Side-chain swaps in a nanobody directed at an AraC/XylS-type domain

The target is an HTH araC/xylS-type domain-containing protein from Alteromonadaceae.

Target sequence: MFKVFKELPHVLESDVRTIATINTRLNQALNWAQDNLHLGVTTDDLAQQAYLTRSTFDRHFRQTMQTSPHVWLTAIKLEKAKALLISSQLTIETIAKSCGYISALSLRISFKKQLGITPGQFRKQHCA

Starting nanobody, numbered sequentially along its chain: QVQLAETGGGLVQPGGARTLSCAASESSFRIRIMGWYRQAPGKPRELVAEININGNAIYGDSLKGRFTISRDNAANTVNLQMNNLAPEDTALYYCNARVRVGDYTEDYWGQGTQVTVSS

In silico complex, binder last:
Amino acid sequence: MFKVFKELPHVLESDVRTIATINTRLNQALNWAQDNLHLGVTTDDLAQQAYLTRSTFDRHFRQTMQTSPHVWLTAIKLEKAKALLISSQLTIETIAKSCGYISALSLRISFKKQLGITPGQFRKQHCA
Amino acid sequence: QVQLAETGGGLVQPGGARTLSCAASESSFRIRIMGWYRQAPGKPRELVAEININGNAIYGDSLKGRFTISRDNAANTVNLQMNNLAPEDTALYYCNARVRVGDYTEDYWGQGTQVTVSS
């Protein structure tokens, strides 16, 4: 769980209820994505899970989370991949699928781009 | 490449009902979202309804609960049940499929099917 939204004080009752509903739906979508990464969650999937159109979702997400949905998804997939590399003997292929990457190659590209080393190198550095 | 085939358009009387159907050319779990959009003359295209593979549906604001979307994943079809149709529902209705490609989605569109509500 990355962030929990807070209700805004000093707004009209109807505005508070609308904001709280959107924040609840956003939290639901974020929790769902973390539990379902293996399905290959896209930003469209996130918006759908929040019951919002893609444009409304993107705007609300950026305002609330201070990052884009794509950057956020990339971060949680990589955090899960790092955890599995350290805690298990799973192959890179199995880890990639568990985190929602199309292939081991996709994981290697994303991992190297974000962390500067390969998954295999990361595992060697953190499991010795 | 996904191709979409729409059926069910035509002329209907005010207060009437109609079901639009759209079939995708491929069976694939990568078809994450299917839906319907509409465009009346002189107006922008607007969302009517969309539904994901798990049955979660989202509706456009102007429909007032008169429309129901459903999806048959085995048949790769999406249906739009339209009830209590009014002249304002007259539009070209487009089927849409959003297909997963890596970490993003590609849109595919049907040719559109005309629904005309008149007495």

The structures and binding outcomes described here are all computed, not measured.

The first variant, N56F in the nanobody's CDR2, is predicted to bind far more weakly than the starting design, which serves as the baseline. The original N56 rests against target Y51. Phenylalanine might seem a natural partner for that ring, but no reliable complex is obtained, suggesting that the site needs the small size or the amide of asparagine.

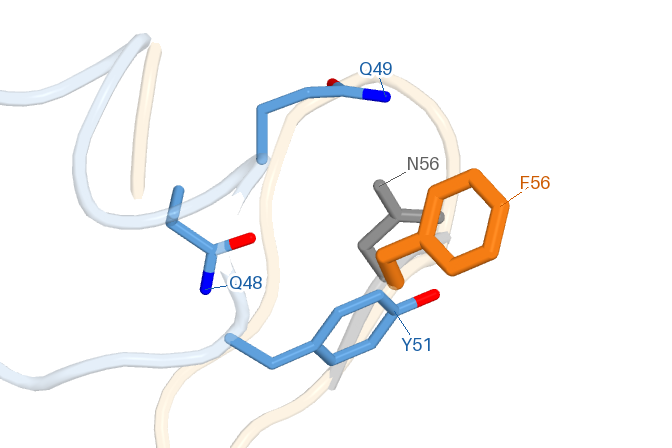
N56F laid onto the baseline pose near target Q48, Q49 and Y51, with the old side chain gray, the new one orange and target residues blue. Dashes in these pictures mark polar contacts in a single prediction; the text follows the consensus of the predictions, so the two can differ.

With R32D in CDR1, computed binding goes down sharply. The binder's R32 forms a salt bridge with target D45 and hydrogen bonds to the backbone of target L39 and G40. Aspartate cannot donate these bonds and would bring a negative charge toward D45, which probably explains why the variant finds no dependable placement.

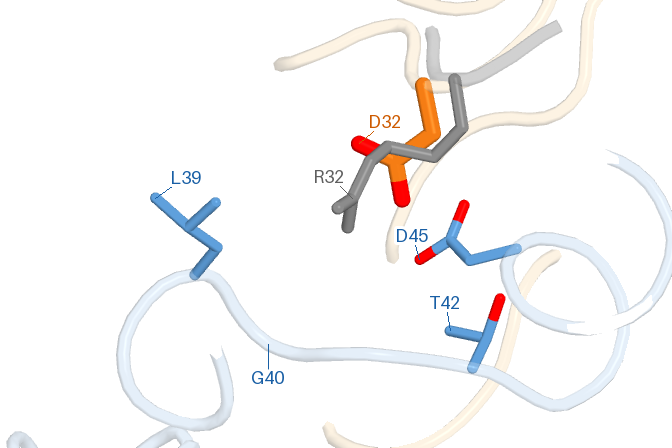
R32D with target L39, G40, T42 and D45.

The CDR3 swap R98T is strongly disfavored by the calculation. R98 pairs with target D44, a helical neighbor of D45, and the short, neutral threonine cannot replace that salt bridge. The binding mode becomes uncertain, consistent with this acidic patch needing both arginines.

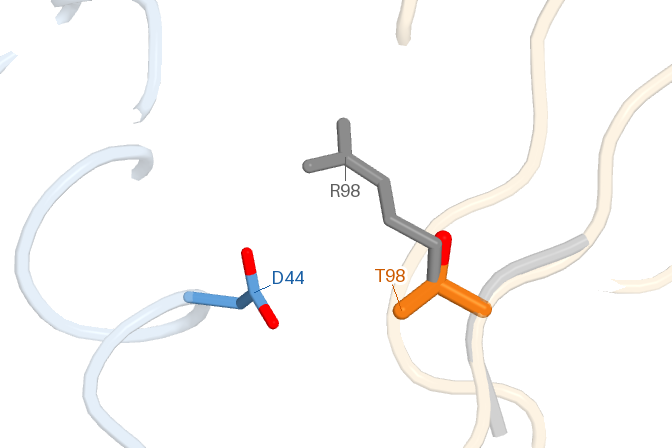
R98T laid onto the baseline pose beside target D44.

E50S, at the start of CDR2, is predicted to bind much more tightly. Glutamate hydrogen-bonds to target Q48, while serine engages the same residue through both its side chain and its backbone. The binder's N52 shifts its hydrogen bond from Q48 to target Q49, N54 also bonds to Q49, and N56 bonds to the Q49 backbone, although binder R100 loses its packing against target T42. The smaller, uncharged side chain plausibly lets CDR2 settle against the two glutamines. E50S is carried forward as the new baseline.

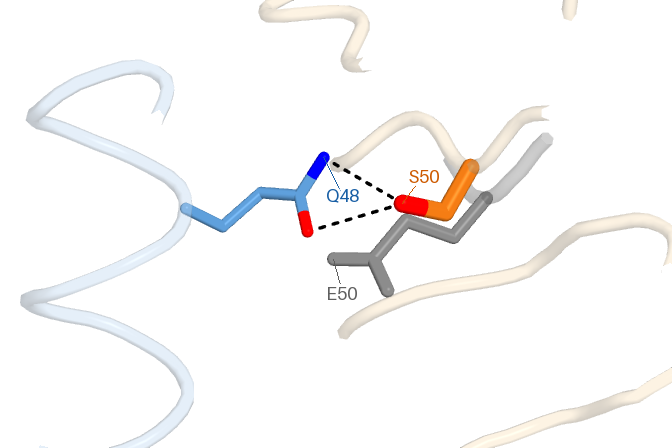
E50S with target Q48.

I33V in CDR1 makes a much poorer predicted binder. I33 lies against target D44 and Q48, one helical turn apart. Valine is similarly hydrophobic and only one carbon smaller, yet the complex can no longer be modelled with confidence. The full reach of isoleucine may be needed to fill this space.

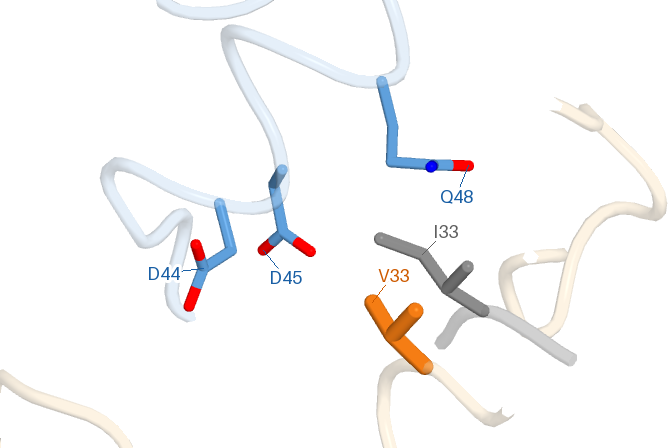
I33V with target D44, D45 and Q48.

The CDR2 swap A57P is predicted to be deleterious. Alanine only grazes target Q48 and Y51, whereas proline packs against Y51. The adjacent binder residue N56, however, loses both its packing on target Q49 and its hydrogen bond to that residue's backbone. The rigid proline may reshape the loop at a cost greater than the new contact repays.

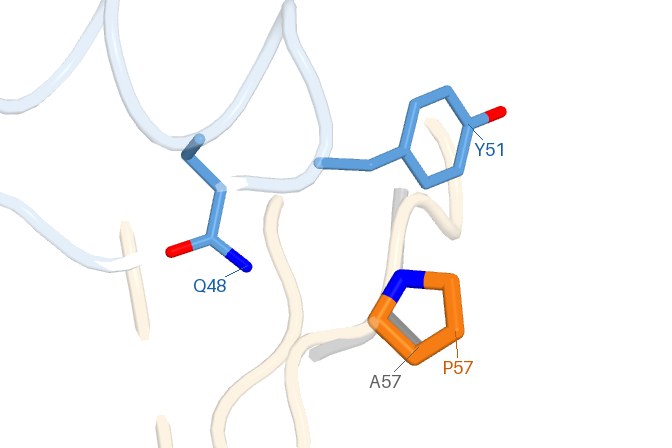
A57P with target Q48 and Y51.

Computed binding drops steeply with Y104F in CDR3. Y104 has only marginal contact with target T42 and H70, and the swap removes just its hydroxyl, but the variant has no trustworthy pose. The baseline contacts do not explain so large an effect.

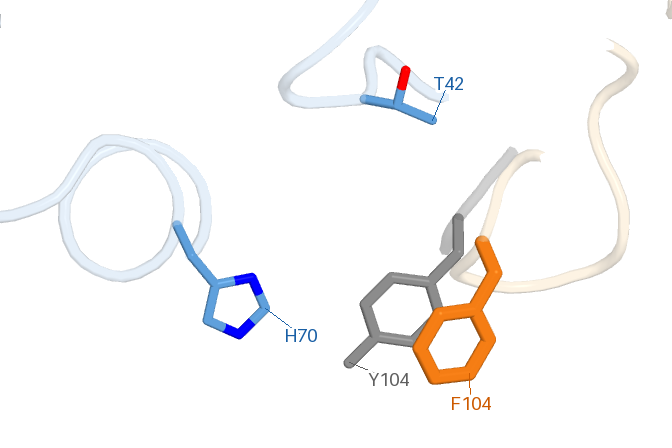
Y104F laid onto the baseline pose near target T42 and H70.

N52D in CDR2 is predicted to bind far more weakly. N52 packs against target Q48 and hydrogen-bonds to Q49. Aspartate has nearly the same shape, but gives up the amide's hydrogen-bond donor and adds a charge. Either change could account for the failure to obtain a convincing complex.

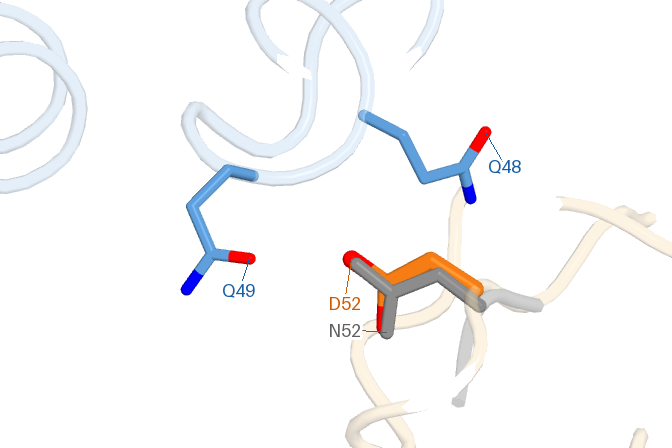
N52D laid onto the baseline pose near target Q48 and Q49.

The calculation heavily disfavors N56E. In this baseline, N56 bonds through its backbone to target Q48, bonds to the backbone of Q49, and packs against Q49 and Y51. Glutamate is longer and charged, and like phenylalanine it leaves the pose unresolved. Polarity alone therefore seems insufficient at this position.

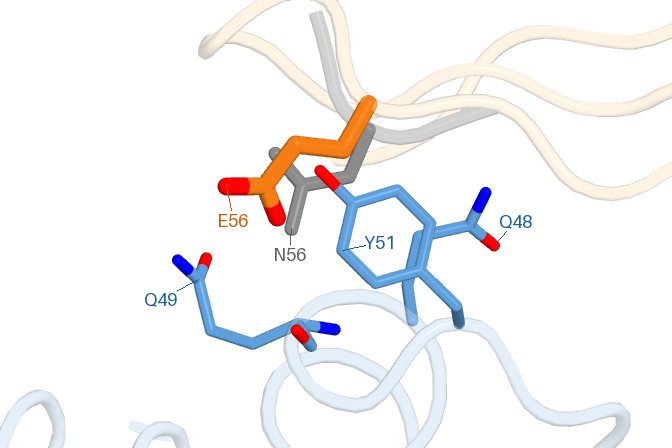
N56E laid onto the baseline pose near target Q48, Q49 and Y51.

T105N, in CDR3, gives a far poorer predicted binder. T105 packs against target T42 and hydrogen-bonds to D44. Asparagine can also donate hydrogen bonds, but with a different reach and without threonine's methyl group. No reliable placement emerges, which suggests that the compact, branched shape matters here.

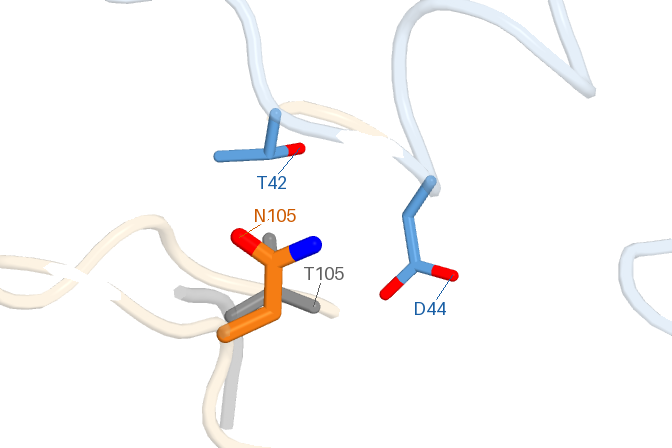
T105N laid onto the baseline pose near target T42 and D44.

With N54W in CDR2, computed binding goes up. The hydrogen bond from N54 to target Q49 gives way to packing of the indole against target W32, L39 and D45. Binder F29 now also meets L39, and R100 regains contact with T42 while losing a hydrogen bond to the L39 backbone. N56 exchanges its packing on Q49 and its bond to the Q49 backbone for a bond to that residue's side chain. Covering the hydrophobic W32 and L39 likely outweighs the lost contacts. The baseline becomes E50S+N54W.

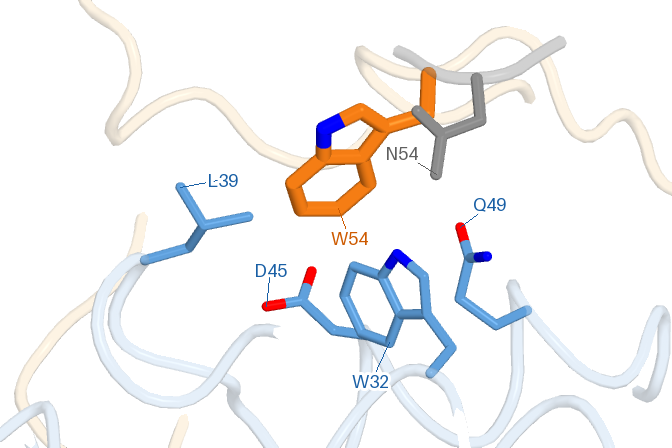
N54W with target W32, L39, D45 and Q49.

G102S in CDR3 is predicted to be neutral. The binder's G102 barely reaches target T42 and I102, and serine adds only a glancing contact with G40. Binder D103 loses packing against target H70 and L73, and Y104 against H70, without an evident penalty. This peripheral position appears to tolerate a small side chain, and the swap is not kept.

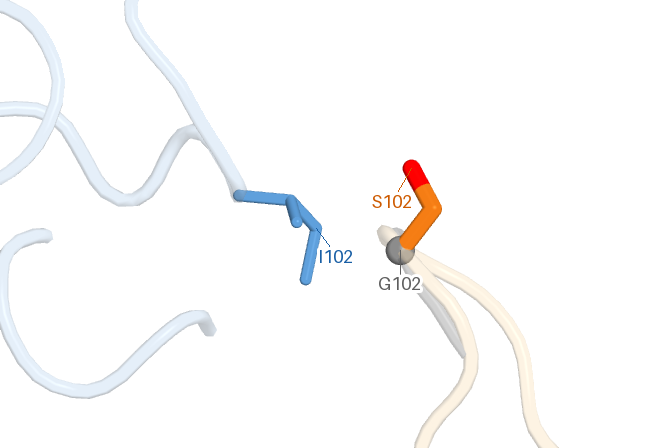
G102S with target I102.

The neighboring swap D103N is predicted to be strongly deleterious. D103 forms a salt bridge with target K77, hydrogen-bonds to H70, packs against H70 and L73, and makes a backbone-to-backbone bond with T43. Asparagine is left with only a hydrogen bond to K77. Because the two side chains are so alike in size, the negative charge is probably what anchors this part of CDR3.

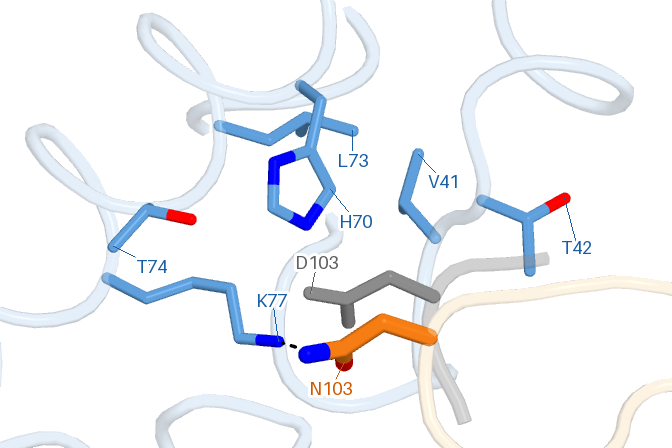
D103N with target V41, T42, H70, L73, T74 and K77.

I58H in CDR2 is predicted to bind much more weakly. I58 packs against target Q48 and the loop residues Y51 and L52. Histidine keeps the latter two contacts and adds a hydrogen bond to the Y51 backbone, but loses Q48. Farther away, binder D103 loses its backbone bond with target T43 and its packing on H70 and L73. A flat, polar ring may fit this largely hydrophobic spot poorly enough to shift the whole nanobody.

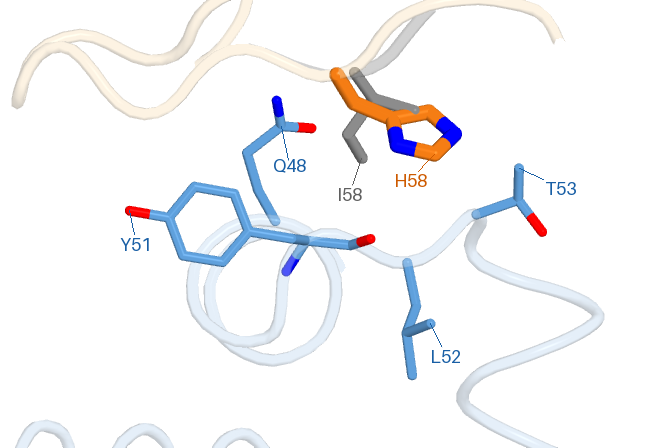
I58H with target Q48, Y51, L52 and T53.

When A57P is made on the E50S+N54W baseline, computed binding is essentially unchanged. Proline again turns a slight contact into packing against target Y51. The contacts between binder N56 and target Q49 that it removed earlier are already absent from this baseline, which may be why it now costs nothing. A swap's effect can thus depend on its background. Alanine is retained.

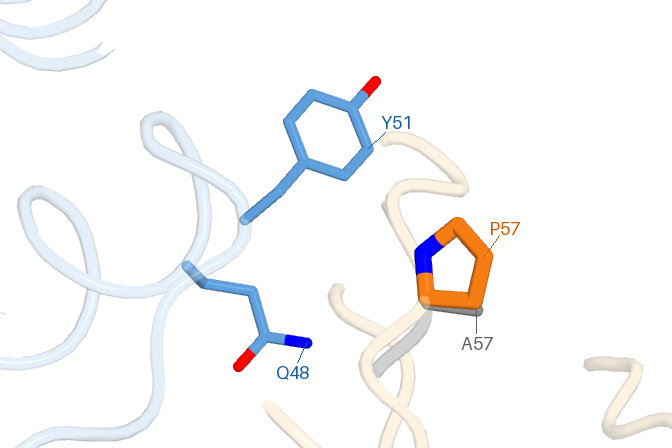
A57P with target Q48 and Y51.

N56Y is strongly disfavored by the calculation. Tyrosine preserves the hydrogen bonds that N56 makes to target Q48 and Q49, and extends its packing from Y51 to L8, Q48 and Q49. However, binder N52 loses its bond to Q49, and D103 loses contact with target L73. The extra bulk probably disturbs the surrounding fit, in keeping with the poor predictions for the other larger residues at this position.

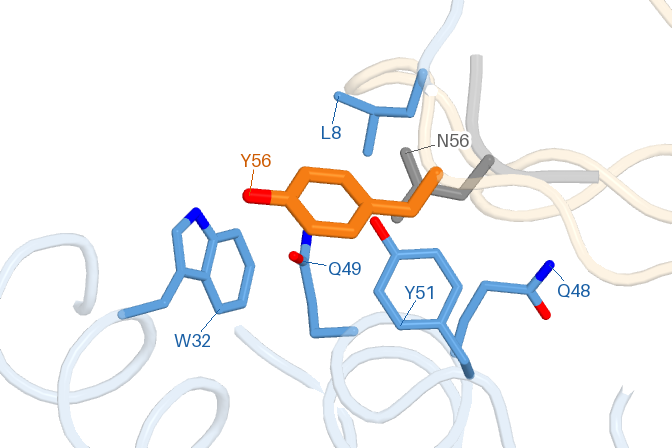
N56Y with target L8, W32, Q48, Q49 and Y51.

The best design overall is E50S+N54W, which has a confidently modelled interface and is predicted to bind far more tightly than the starting nanobody.

Final sequence: QVQLAETGGGLVQPGGARTLSCAASESSFRIRIMGWYRQAPGKPRELVASINIWGNAIYGDSLKGRFTISRDNAANTVNLQMNNLAPEDTALYYCNARVRVGDYTEDYWGQGTQVTVSS

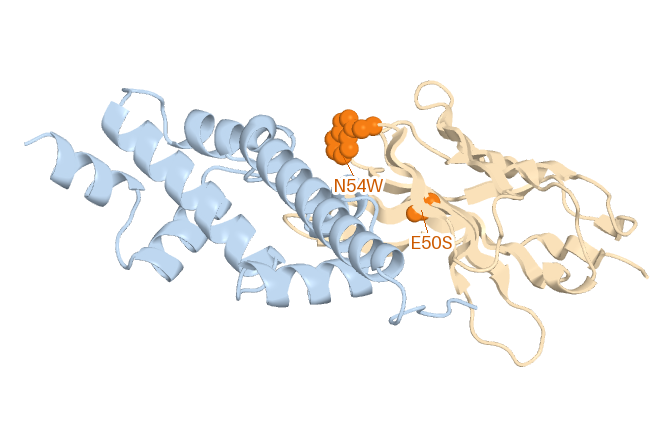
The final complex, with the target pale blue, the nanobody pale orange and the changed side chains S50 and W54 as orange spheres.

The predictions favor a binder that complements the target's helix from D44 to Q49 and the surfaces on either side. Charges are best matched, with binder R32 and R98 opposite target D45 and D44, and binder D103 opposite target K77. Target Q48 and Q49 suit small, neutral hydrogen-bonding residues, namely S50, N52 and N56. Hydrophobic side chains are favored at specific sites: W54 against target W32 and L39, I33 against D44 and Q48, and I58 against Q48, Y51 and L52. In CDR3, T105 is preferred beside target T42 and D44, as is Y104, which hydrogen-bonds to target H70 in the final model.

The calculations argue against acidic residues at binder positions 32, 50, 52 and 56, against larger residues at 56, and against removing the charge at 98 or 103. Even conservative swaps at 33, 104 and 105 are predicted to be costly. Positions 57 and 102 show some tolerance in the final design but no computed gain, and an added contact appears to help little when it displaces established ones.